Researcher: An arginine on a target helix meets this antibody Fv's third heavy-chain binding loop, CDR-H3. The target is a YdhG-like domain-containing protein from Micromonosporaceae.

Target sequence: MADLHAHRPADVDRFLAELNHPFKAEVVALRAIITGVDVRITEQIKWKAPSFSRGAYIATFNLRDRKRVHLVFHNPHLATIDSPLLEGAWPDRRMAYFADLTDVEAKRAELERVVAEIIRRSEAA

Starting Fv: VH: EVQLVQSGAEVKKPGESLKISCKGSGYSFTSYYTGWVRQMPGKGLEWMGIILMKYDYTRYSPSFQGQVTISADKSITTAYLQWSSLKASDTAMYYCARGLGKAYLYFAYWGQGTLVTVSS VL: DIVMTQTPLSSPVTLGQPASISCRSSQSLGGLIGSNLLSWLQQRPGQPPRLLIYKASTRASGVPDRFSGSGAGTDFTLKISRVEAEDVGVYYCMQLRKSPLTFGGGTKVEIK

This is the structural model for those sequences.
């Protein structure tokens, strides 16, 4: 299990440097916001996208979606977290969407809260 | 200490080209947004655009799209603002600024400004 | 574009007395929850702008507590509780809710 949630920031840097995506700037911004919530958050490339964890998955980008900024939260505790940022009704995943850089800033505080809450609930279990 | 140091004042004639610079130090320069702001004589502030130099990514205000070029040289931690053909109406003070933190657009750190005077 | 309207244009103030600057936006600056995407900048004579307040009410590092920001939605206020000589300058609000980022027209604070 040690390698399941590896911390490979250099791989994420290289991936983003090579990324051809209409919302690359927003992906870079969201990476900085998510990793900034807790220094213990690990990041790596999974499913051809940046993926964030703290002992369990937190979120992974859906970069196949080229029409919007599409972040997939996936964690066992997601059904218990209420947030206007989160869309969907799956047991262990939710979608979050961002329109552009100003929308990322408009949603920053709630994004930070959701990430922190996932970590808190995971550690309490 | 975070510092932004801009190139010196410029006196130019209409039609000339110009490239002014903003050198950042004391932080991971390529990982922060650097913005450019114009202040025409006796006027307020105008946002021109931003660059995230790690990925050579820029966004312009519509008022400045096609009027200027924002660029950077990562190896010397320097952002640039460039005109191919200056107009008298480009006479202004130009500031560079860095956001409060990574992925922040609240401009917390400012260069000293570069006065550009364009007259015949 | 979101239009930012500041009042007054000029605020002459006696030393030690309060000053209040208003900023109104043409659209709500509210974030998803709680945050209002507005900052206040100070520009002293001959100097670059300085960030005073961000997220409408949070003081930037090193900003004295005589400066406070308040408001939500479309109406925001910067207050200086006791104006000092070094507070002379022009104050700008700036919105980050929508691109392009836009500034108010400025309010000049001066000692009378």
């Amino acid at each position: 299990m040690a390698d399941l949630h590896a911390h490979r920031p250099a791989d994420v840097d290289r991936f983003l440097a090579e990324l051809n995506h209409p919302f690359k700037a927003e992906v870079v911004a969201l990476r900085a916001i998510i990793t900034g919530v807790d220094v213990r958050i690990t990041e790596q490339i999974k499913w051809k996208a940046p993926s964030f964890s703290r002992g369990a998955y937190i979120a992974t980008f859906n970069l196949r979606d080229r029409k919007r900024v599409h972040l997939v939260f996936h964690n066992p505790h997601l059904a218990t977290i209420d947030s206007p940022l989160l869309e969907g009704a799956w047991p262990d995943r939710r979608m979050a969407y961002f329109a552009d850089l100003t929308d990322v800033e408009a949603k920053r505080a709630e994004l930070e809260r959701v990430v922190a809450e996932i970590i808190r609930r995971s550690e309490a279990a | 200490e975070v510092q932004l140091v801009q190139s010196g004042a410029e006196v130019k004639k209409p039609g000339e080209s110009l490239k002014i610079s903003c050198k950042g130090s004391g932080y991971s320069f390529t990982s922060y947004y650097t913005g450019w702001v114009r202040q025409m004589p006796g006027k307020g502030l105008e946002w021109m655009g931003i660059i995230l130099m790690k990925y050579d990514y820029t966004r312009y205000s519509p008022s400045f799209q096609g009027q200027v070029t924002i660029s950077a040289d990562k190896s010397i931690t320097t952002a640039y603002l460039q005109w191919s053909s200056l107009k008298a109406s480009d006479t202004a003070m130009y500031y560079c600024a860095r956001g409060l933190g990574k992925a922040y657009l609240y401009f917390a750190y400012w260069g000293q400004g570069t006065l550009v005077t364009v007259s015949s | 574009d979101i239009v930012m309207t500041q009042t007054p244009l000029s605020s002459p103030v006696t030393l030690g007395q309060p000053a209040s600057i208003s900023c109104r936006s043409s659209q709500s600056l509210g974030g998803l929850i709680g945050s209002n995407l507005l900052s206040w900048l100070q520009q002293r004579p001959g100097q670059p702008p300085r960030l005073l307040i961000y997220k409408a009410s949070t003081r930037a590092s090193g900003v004295p507590d005589r400066f406070s920001g308040s408001g939500a939605g479309t109406d925001f206020t910067l207050k200086i509780s006791r104006v000092e000589a070094e507070d002379v300058g022009v104050y700008y609000c700036m919105q980050l809710r929508k691109s392009p980022l836009t500034f108010g027209g400025g309010t000049k604070v001066e000692i009378k």

Modeller: All structures and binding effects here are computed, not measured. Binder residues are marked heavy or light and numbered sequentially along each chain.

Researcher: Weaker or stronger: the binder with heavy Tyr104Ser?

Modeller: Much weaker, by prediction. This CDR-H3 tyrosine rests against that arginine, target Arg108, and the serine variant has no reliable placement. Losing the ring may remove support that the starting design needs.

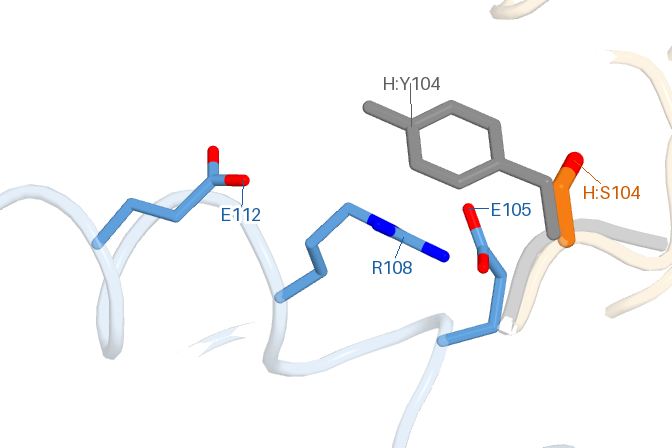
Heavy Tyr104Ser, with the old side chain gray, the new one orange, and target Glu105, Arg108 and Glu112 blue. Here and below, any dashes link polar atoms that lie close in one sampled model; the text goes by what most predictions agree on, which may be fewer bonds.

Researcher: Does light Leu32Ile strengthen binding?

Modeller: No, predicted binding gets far weaker. The CDR-L1 leucine nestles among target Pro84, Leu85, Lys107 and Glu110, with a backbone hydrogen bond to Ala106. The variant's pose is uncertain, but isoleucine branches nearer the backbone and may fit poorly.

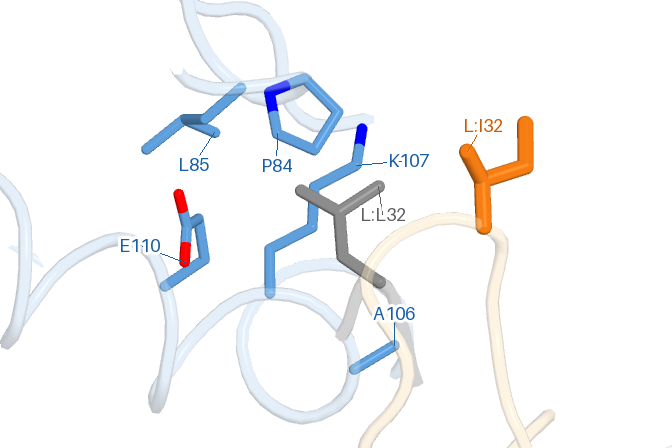
Light Leu32Ile overlaid on the earlier pose, with target Pro84, Leu85, Ala106, Lys107 and Glu110.

Researcher: Does light Leu37Ile cost us anything?

Modeller: Yes, a large loss is predicted. This CDR-L1 leucine lies against target Glu105 and Ala106. Isoleucine yields no dependable complex despite being equally large, which suggests that shape matters here.

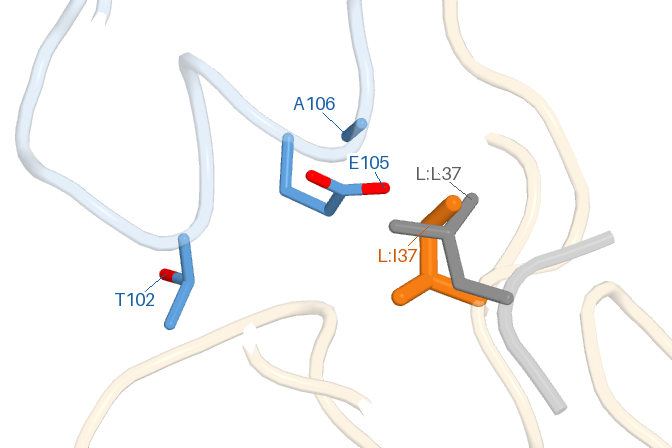
Light Leu37Ile beside target Thr102, Glu105 and Ala106.

Researcher: Is heavy Lys54Gln + heavy Tyr104Ala a gain or a loss?

Modeller: A predicted loss. Neutral glutamine cannot keep the CDR-H2 lysine's salt bridge to target Asp13, and alanine removes the ring against Arg108. No trustworthy pose emerges, and this trial cannot separate the two effects.

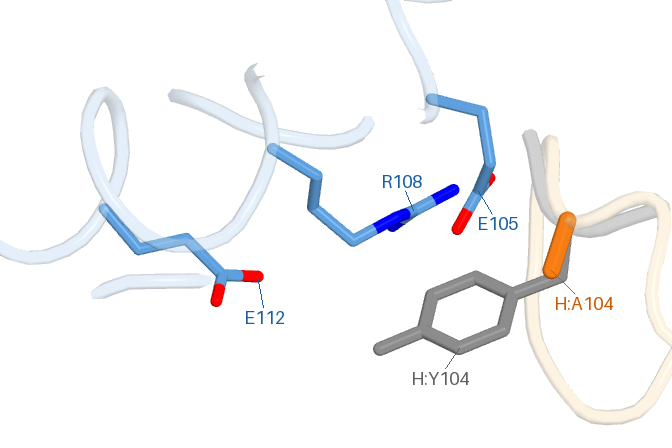
Heavy Tyr104Ala near target Glu105, Arg108 and Glu112.

Researcher: Weaker or stronger with heavy Lys54Tyr?

Modeller: Far weaker in the model, with no settled pose. Tyrosine removes a positive charge near target Arg31, but also the bridge to Asp13. That attraction probably outweighs the repulsion. The start remains the best design so far.

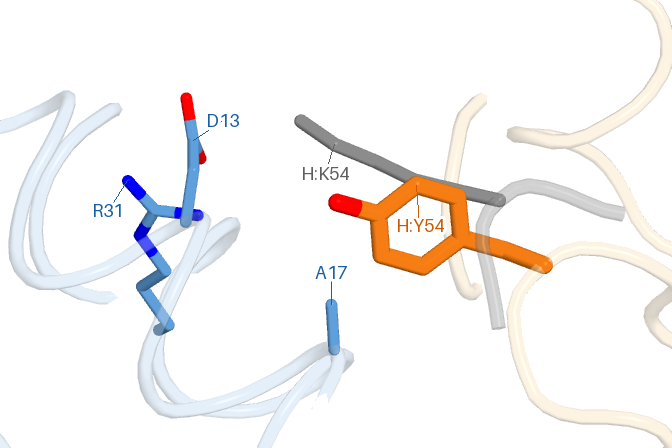
Heavy Lys54Tyr with target Asp13, Ala17 and Arg31.

Researcher: Does heavy Tyr57Ile + heavy Tyr104Ser strengthen binding?

Modeller: Yes, predicted binding strengthens, and both carry forward. In CDR-H2, heavy Tyr57 touches target Ala25, whereas isoleucine also reaches Lys24 and Val28. Heavy Ser104 makes no lasting contact. Heavy Tyr55 gains hydrogen bonds to target Asp13 and Arg31, while heavy Tyr33 loses its bond to the Ala25 backbone. Since the serine alone does badly, isoleucine's fit against the helix plausibly drives the gain, though it is not tried separately.

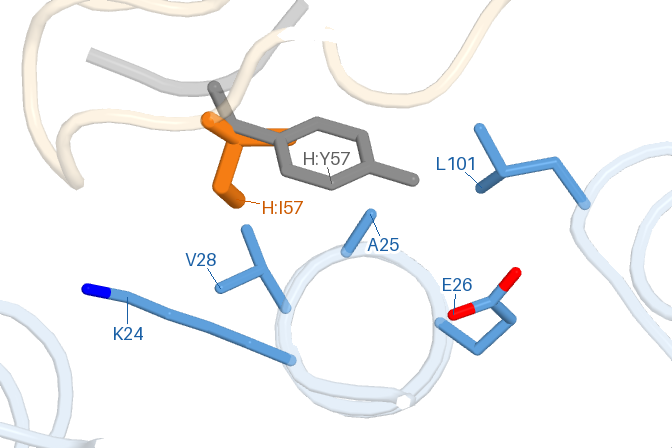
Heavy Tyr57Ile among target Lys24, Ala25, Glu26, Val28 and Leu101.

Researcher: Does light Arg97Asn cost any binding?

Modeller: No, modelled binding roughly holds. This CDR-L3 position loses its packing against target Ala106 but keeps its hydrogen bond to Thr102. That bond uses the binder's backbone, which may explain the tolerance. With no clear gain, arginine stays.

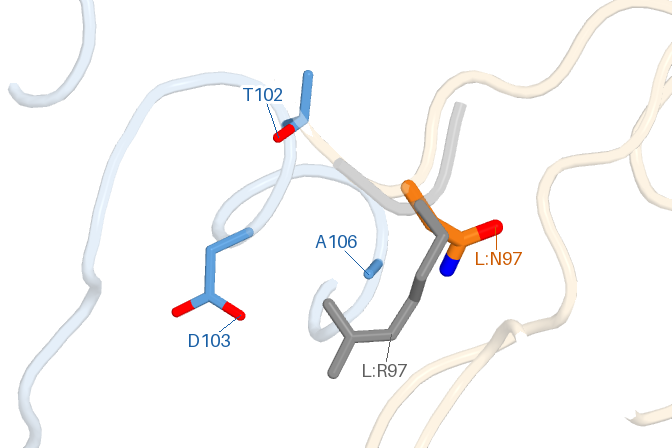
Light Arg97Asn beside target Thr102, Asp103 and Ala106.

Researcher: In your view, is heavy Arg59Ser a gain or a loss?

Modeller: A large loss, as computed. In the best design so far, this CDR-H2 arginine forms a salt bridge with target Glu26 and a hydrogen bond to the Pro22 backbone. Serine probably lacks the charge and reach to replace it, and the variant has no convincing placement.

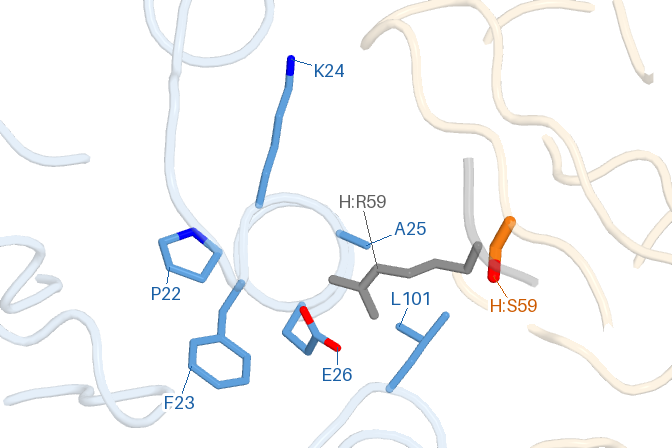
Heavy Arg59Ser with target Pro22 through Glu26 and Leu101.

Researcher: Weaker or stronger: the binder with light Ile33Ser?

Modeller: Much stronger, by prediction, so it is kept. The CDR-L1 isoleucine leans on target Pro84 and Glu110, while serine hydrogen-bonds to Glu110. A small hydroxyl group likely suits that carboxylate better than a hydrocarbon does. Elsewhere, heavy Leu52 regains contact with target Val28, and the heavy Lys102 backbone bonds to target Arg108.

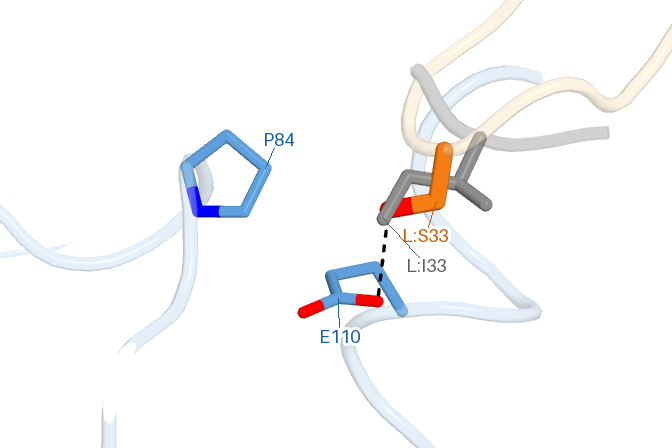
Light Ile33Ser next to target Pro84 and Glu110.

Researcher: Does heavy Ser104Lys strengthen binding?

Modeller: No, binding is expected to weaken. Serine only grazes target Glu105 and Arg108. Lysine presses against Arg108, bringing two positive charges together, and repulsion probably outweighs the added contact. Serine stays.

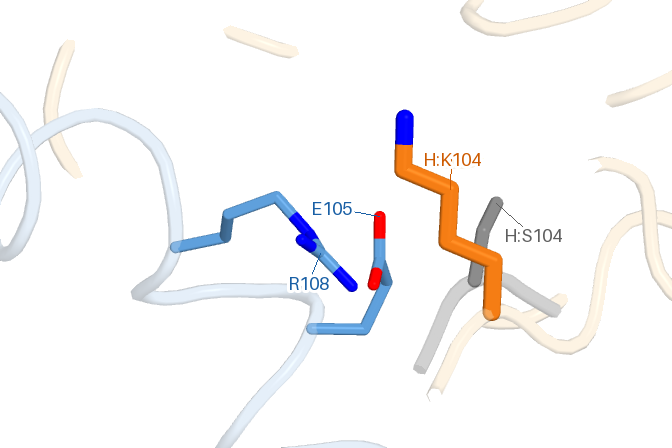
Heavy Ser104Lys near target Glu105 and Arg108.

Researcher: Is there a cost to light Ser35Asn?

Modeller: No, predicted binding is about unchanged. The CDR-L1 serine just brushes target Ala106, and asparagine finds no consistent partner, so neither side chain seems to contribute much. The substitution is not adopted.

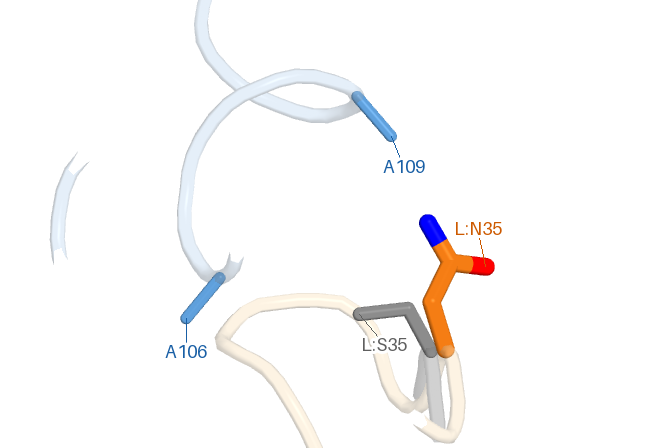
Light Ser35Asn with target Ala106 and Ala109.

Researcher: Is heavy Tyr33Phe a gain or a loss?

Modeller: A predicted gain, and it joins the best design so far. Either CDR-H1 ring sits against target Leu101. The tyrosine no longer bonds to the target Ala25 backbone, so shedding an unpartnered hydroxyl beside a nonpolar residue may help. Heavy Leu105 also picks up contact with target Leu101, and heavy Arg59 regains its bond to Pro22.

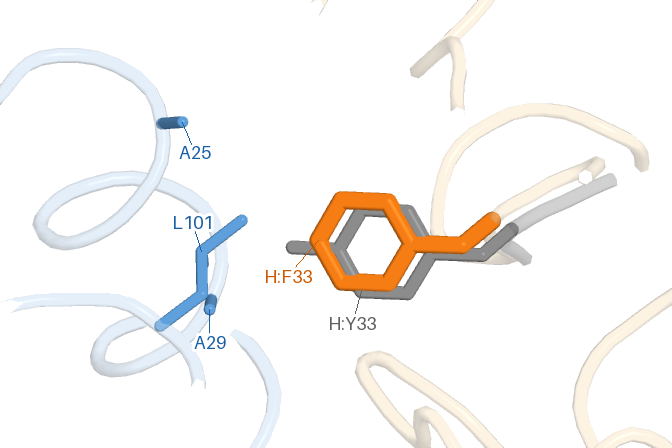
Heavy Tyr33Phe beside target Ala25, Ala29 and Leu101.

Researcher: Weaker or stronger with heavy Leu105Trp + light Gly31Val?

Modeller: Far weaker in the prediction. Tryptophan keeps the CDR-H3 leucine's contacts with target Leu101 and Thr102 and adds Glu105, while valine meets Ala106, which glycine only skims. However, light Leu32 loses its backbone bond to target Ala106 and its packing against Leu85 and Glu110. Extra bulk may dislodge CDR-L1, though neither substitution can be singled out.

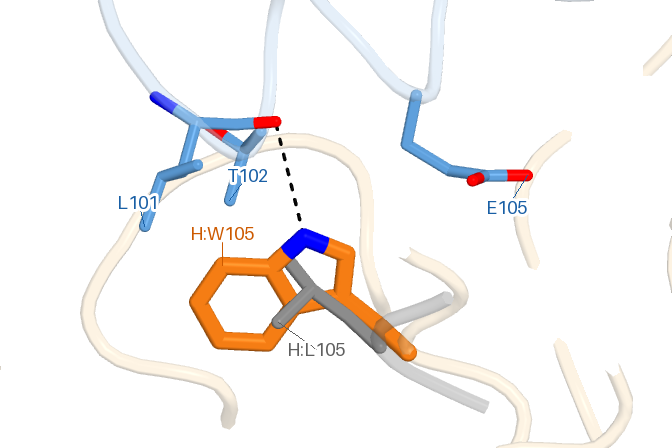
Heavy Leu105Trp with target Leu101, Thr102 and Glu105.

Researcher: Does heavy Tyr55Phe strengthen binding?

Modeller: No, computed binding stays about the same. The CDR-H2 ring still covers target Leu16, Ala17 and Val28, though it loses Lys24. The ring seems to matter more than its hydroxyl. Tyrosine is retained.

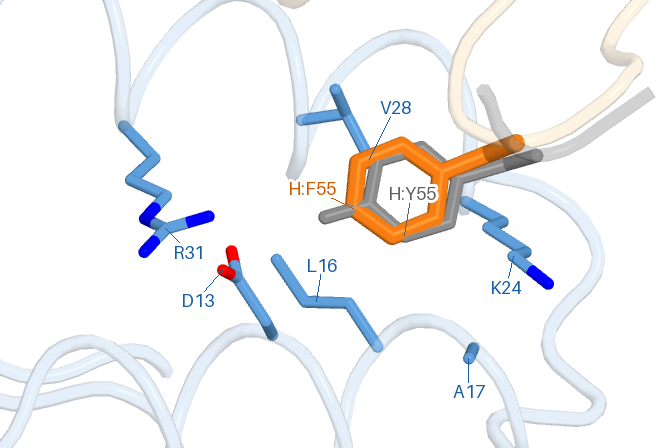
Heavy Tyr55Phe among target Asp13, Leu16, Ala17, Lys24, Val28 and Arg31.

Researcher: Does light Leu32Phe + light Ser99Asp cost us anything?

Modeller: Yes, predicted binding drops. Phenylalanine preserves the leucine's contacts, and the CDR-L3 aspartate makes a backbone hydrogen bond to target Thr102, which serine hardly reaches. Those local contacts do not explain the drop. Farther away, heavy Lys102 loses its bond to target Arg108 and heavy Leu105 leaves target Leu101, which may contribute. Either substitution could be responsible, and neither is kept.

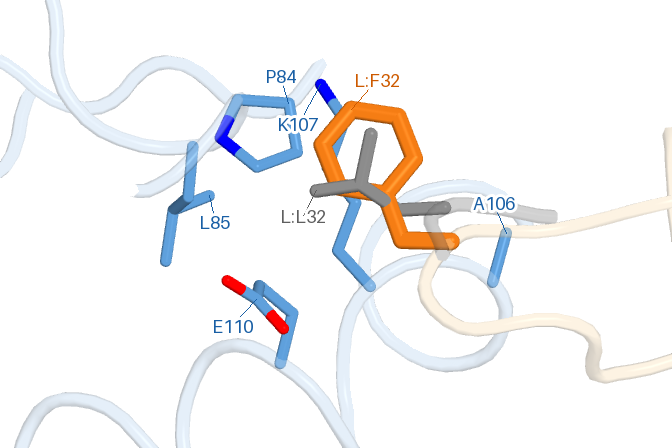
Light Leu32Phe with target Pro84, Leu85, Ala106, Lys107 and Glu110.

Researcher: Would you call light Leu101Arg a gain or a loss?

Modeller: A loss, as modelled. Both side chains at this CDR-L3 position scarcely reach target Thr102, so direct contacts leave the cause unclear. Heavy Tyr55 gains a hydrogen bond to target Asp13 while heavy Lys102 loses its bond to target Arg108, suggesting an indirect shift. Leucine stays.

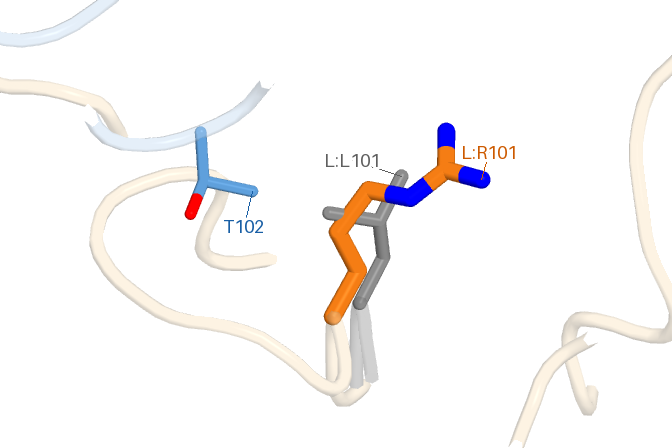
Light Leu101Arg near target Thr102.

Researcher: Which design is best overall?

Modeller: The one with heavy Tyr33Phe + heavy Tyr57Ile + heavy Tyr104Ser + light Ile33Ser. It is predicted to bind far better than the start, through a confidently modelled interface.

Final Fv: VH: EVQLVQSGAEVKKPGESLKISCKGSGYSFTSYFTGWVRQMPGKGLEWMGIILMKYDITRYSPSFQGQVTISADKSITTAYLQWSSLKASDTAMYYCARGLGKASLYFAYWGQGTLVTVSS VL: DIVMTQTPLSSPVTLGQPASISCRSSQSLGGLSGSNLLSWLQQRPGQPPRLLIYKASTRASGVPDRFSGSGAGTDFTLKISRVEAEDVGVYYCMQLRKSPLTFGGGTKVEIK

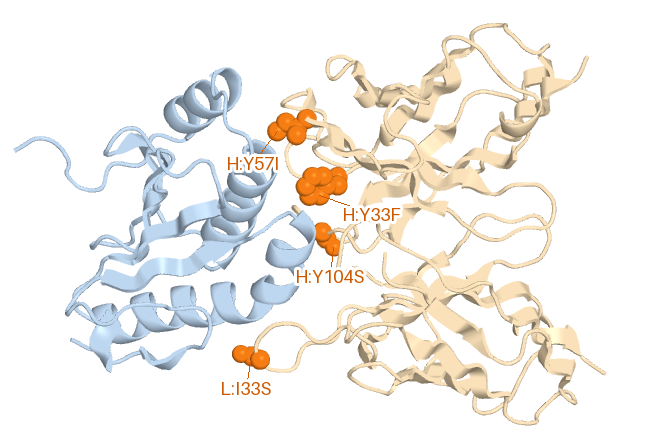
The final complex, with the target pale blue, the binder pale orange and side chains that differ from the start as orange spheres.

Researcher: What does this target want from a binder?

Modeller: In the heavy chain, the predictions favor nonpolar packing flanked by salt bridges. That means an aromatic ring at 55 against target Leu16, Ala17 and Val28, phenylalanine at 33 and leucine at 105 against target Leu101, and isoleucine at 57 against target Lys24 and Ala25, accompanied by serine at 104. Heavy Lys54 and Arg59 supply positive charges for target Asp13 and Glu26, while the CDR-H3 backbone holds target Arg108.

In the light chain, they favor leucines at 32 and 37 around target Ala106, and a small hydrogen-bond donor at 33 for target Glu110. Light 35 and 97 tolerate asparagine.

They disfavor removing either salt bridge, swapping those light-chain leucines for isoleucine, placing lysine at heavy 104 or arginine at light 101, and enlarging heavy 105 and light 31 together.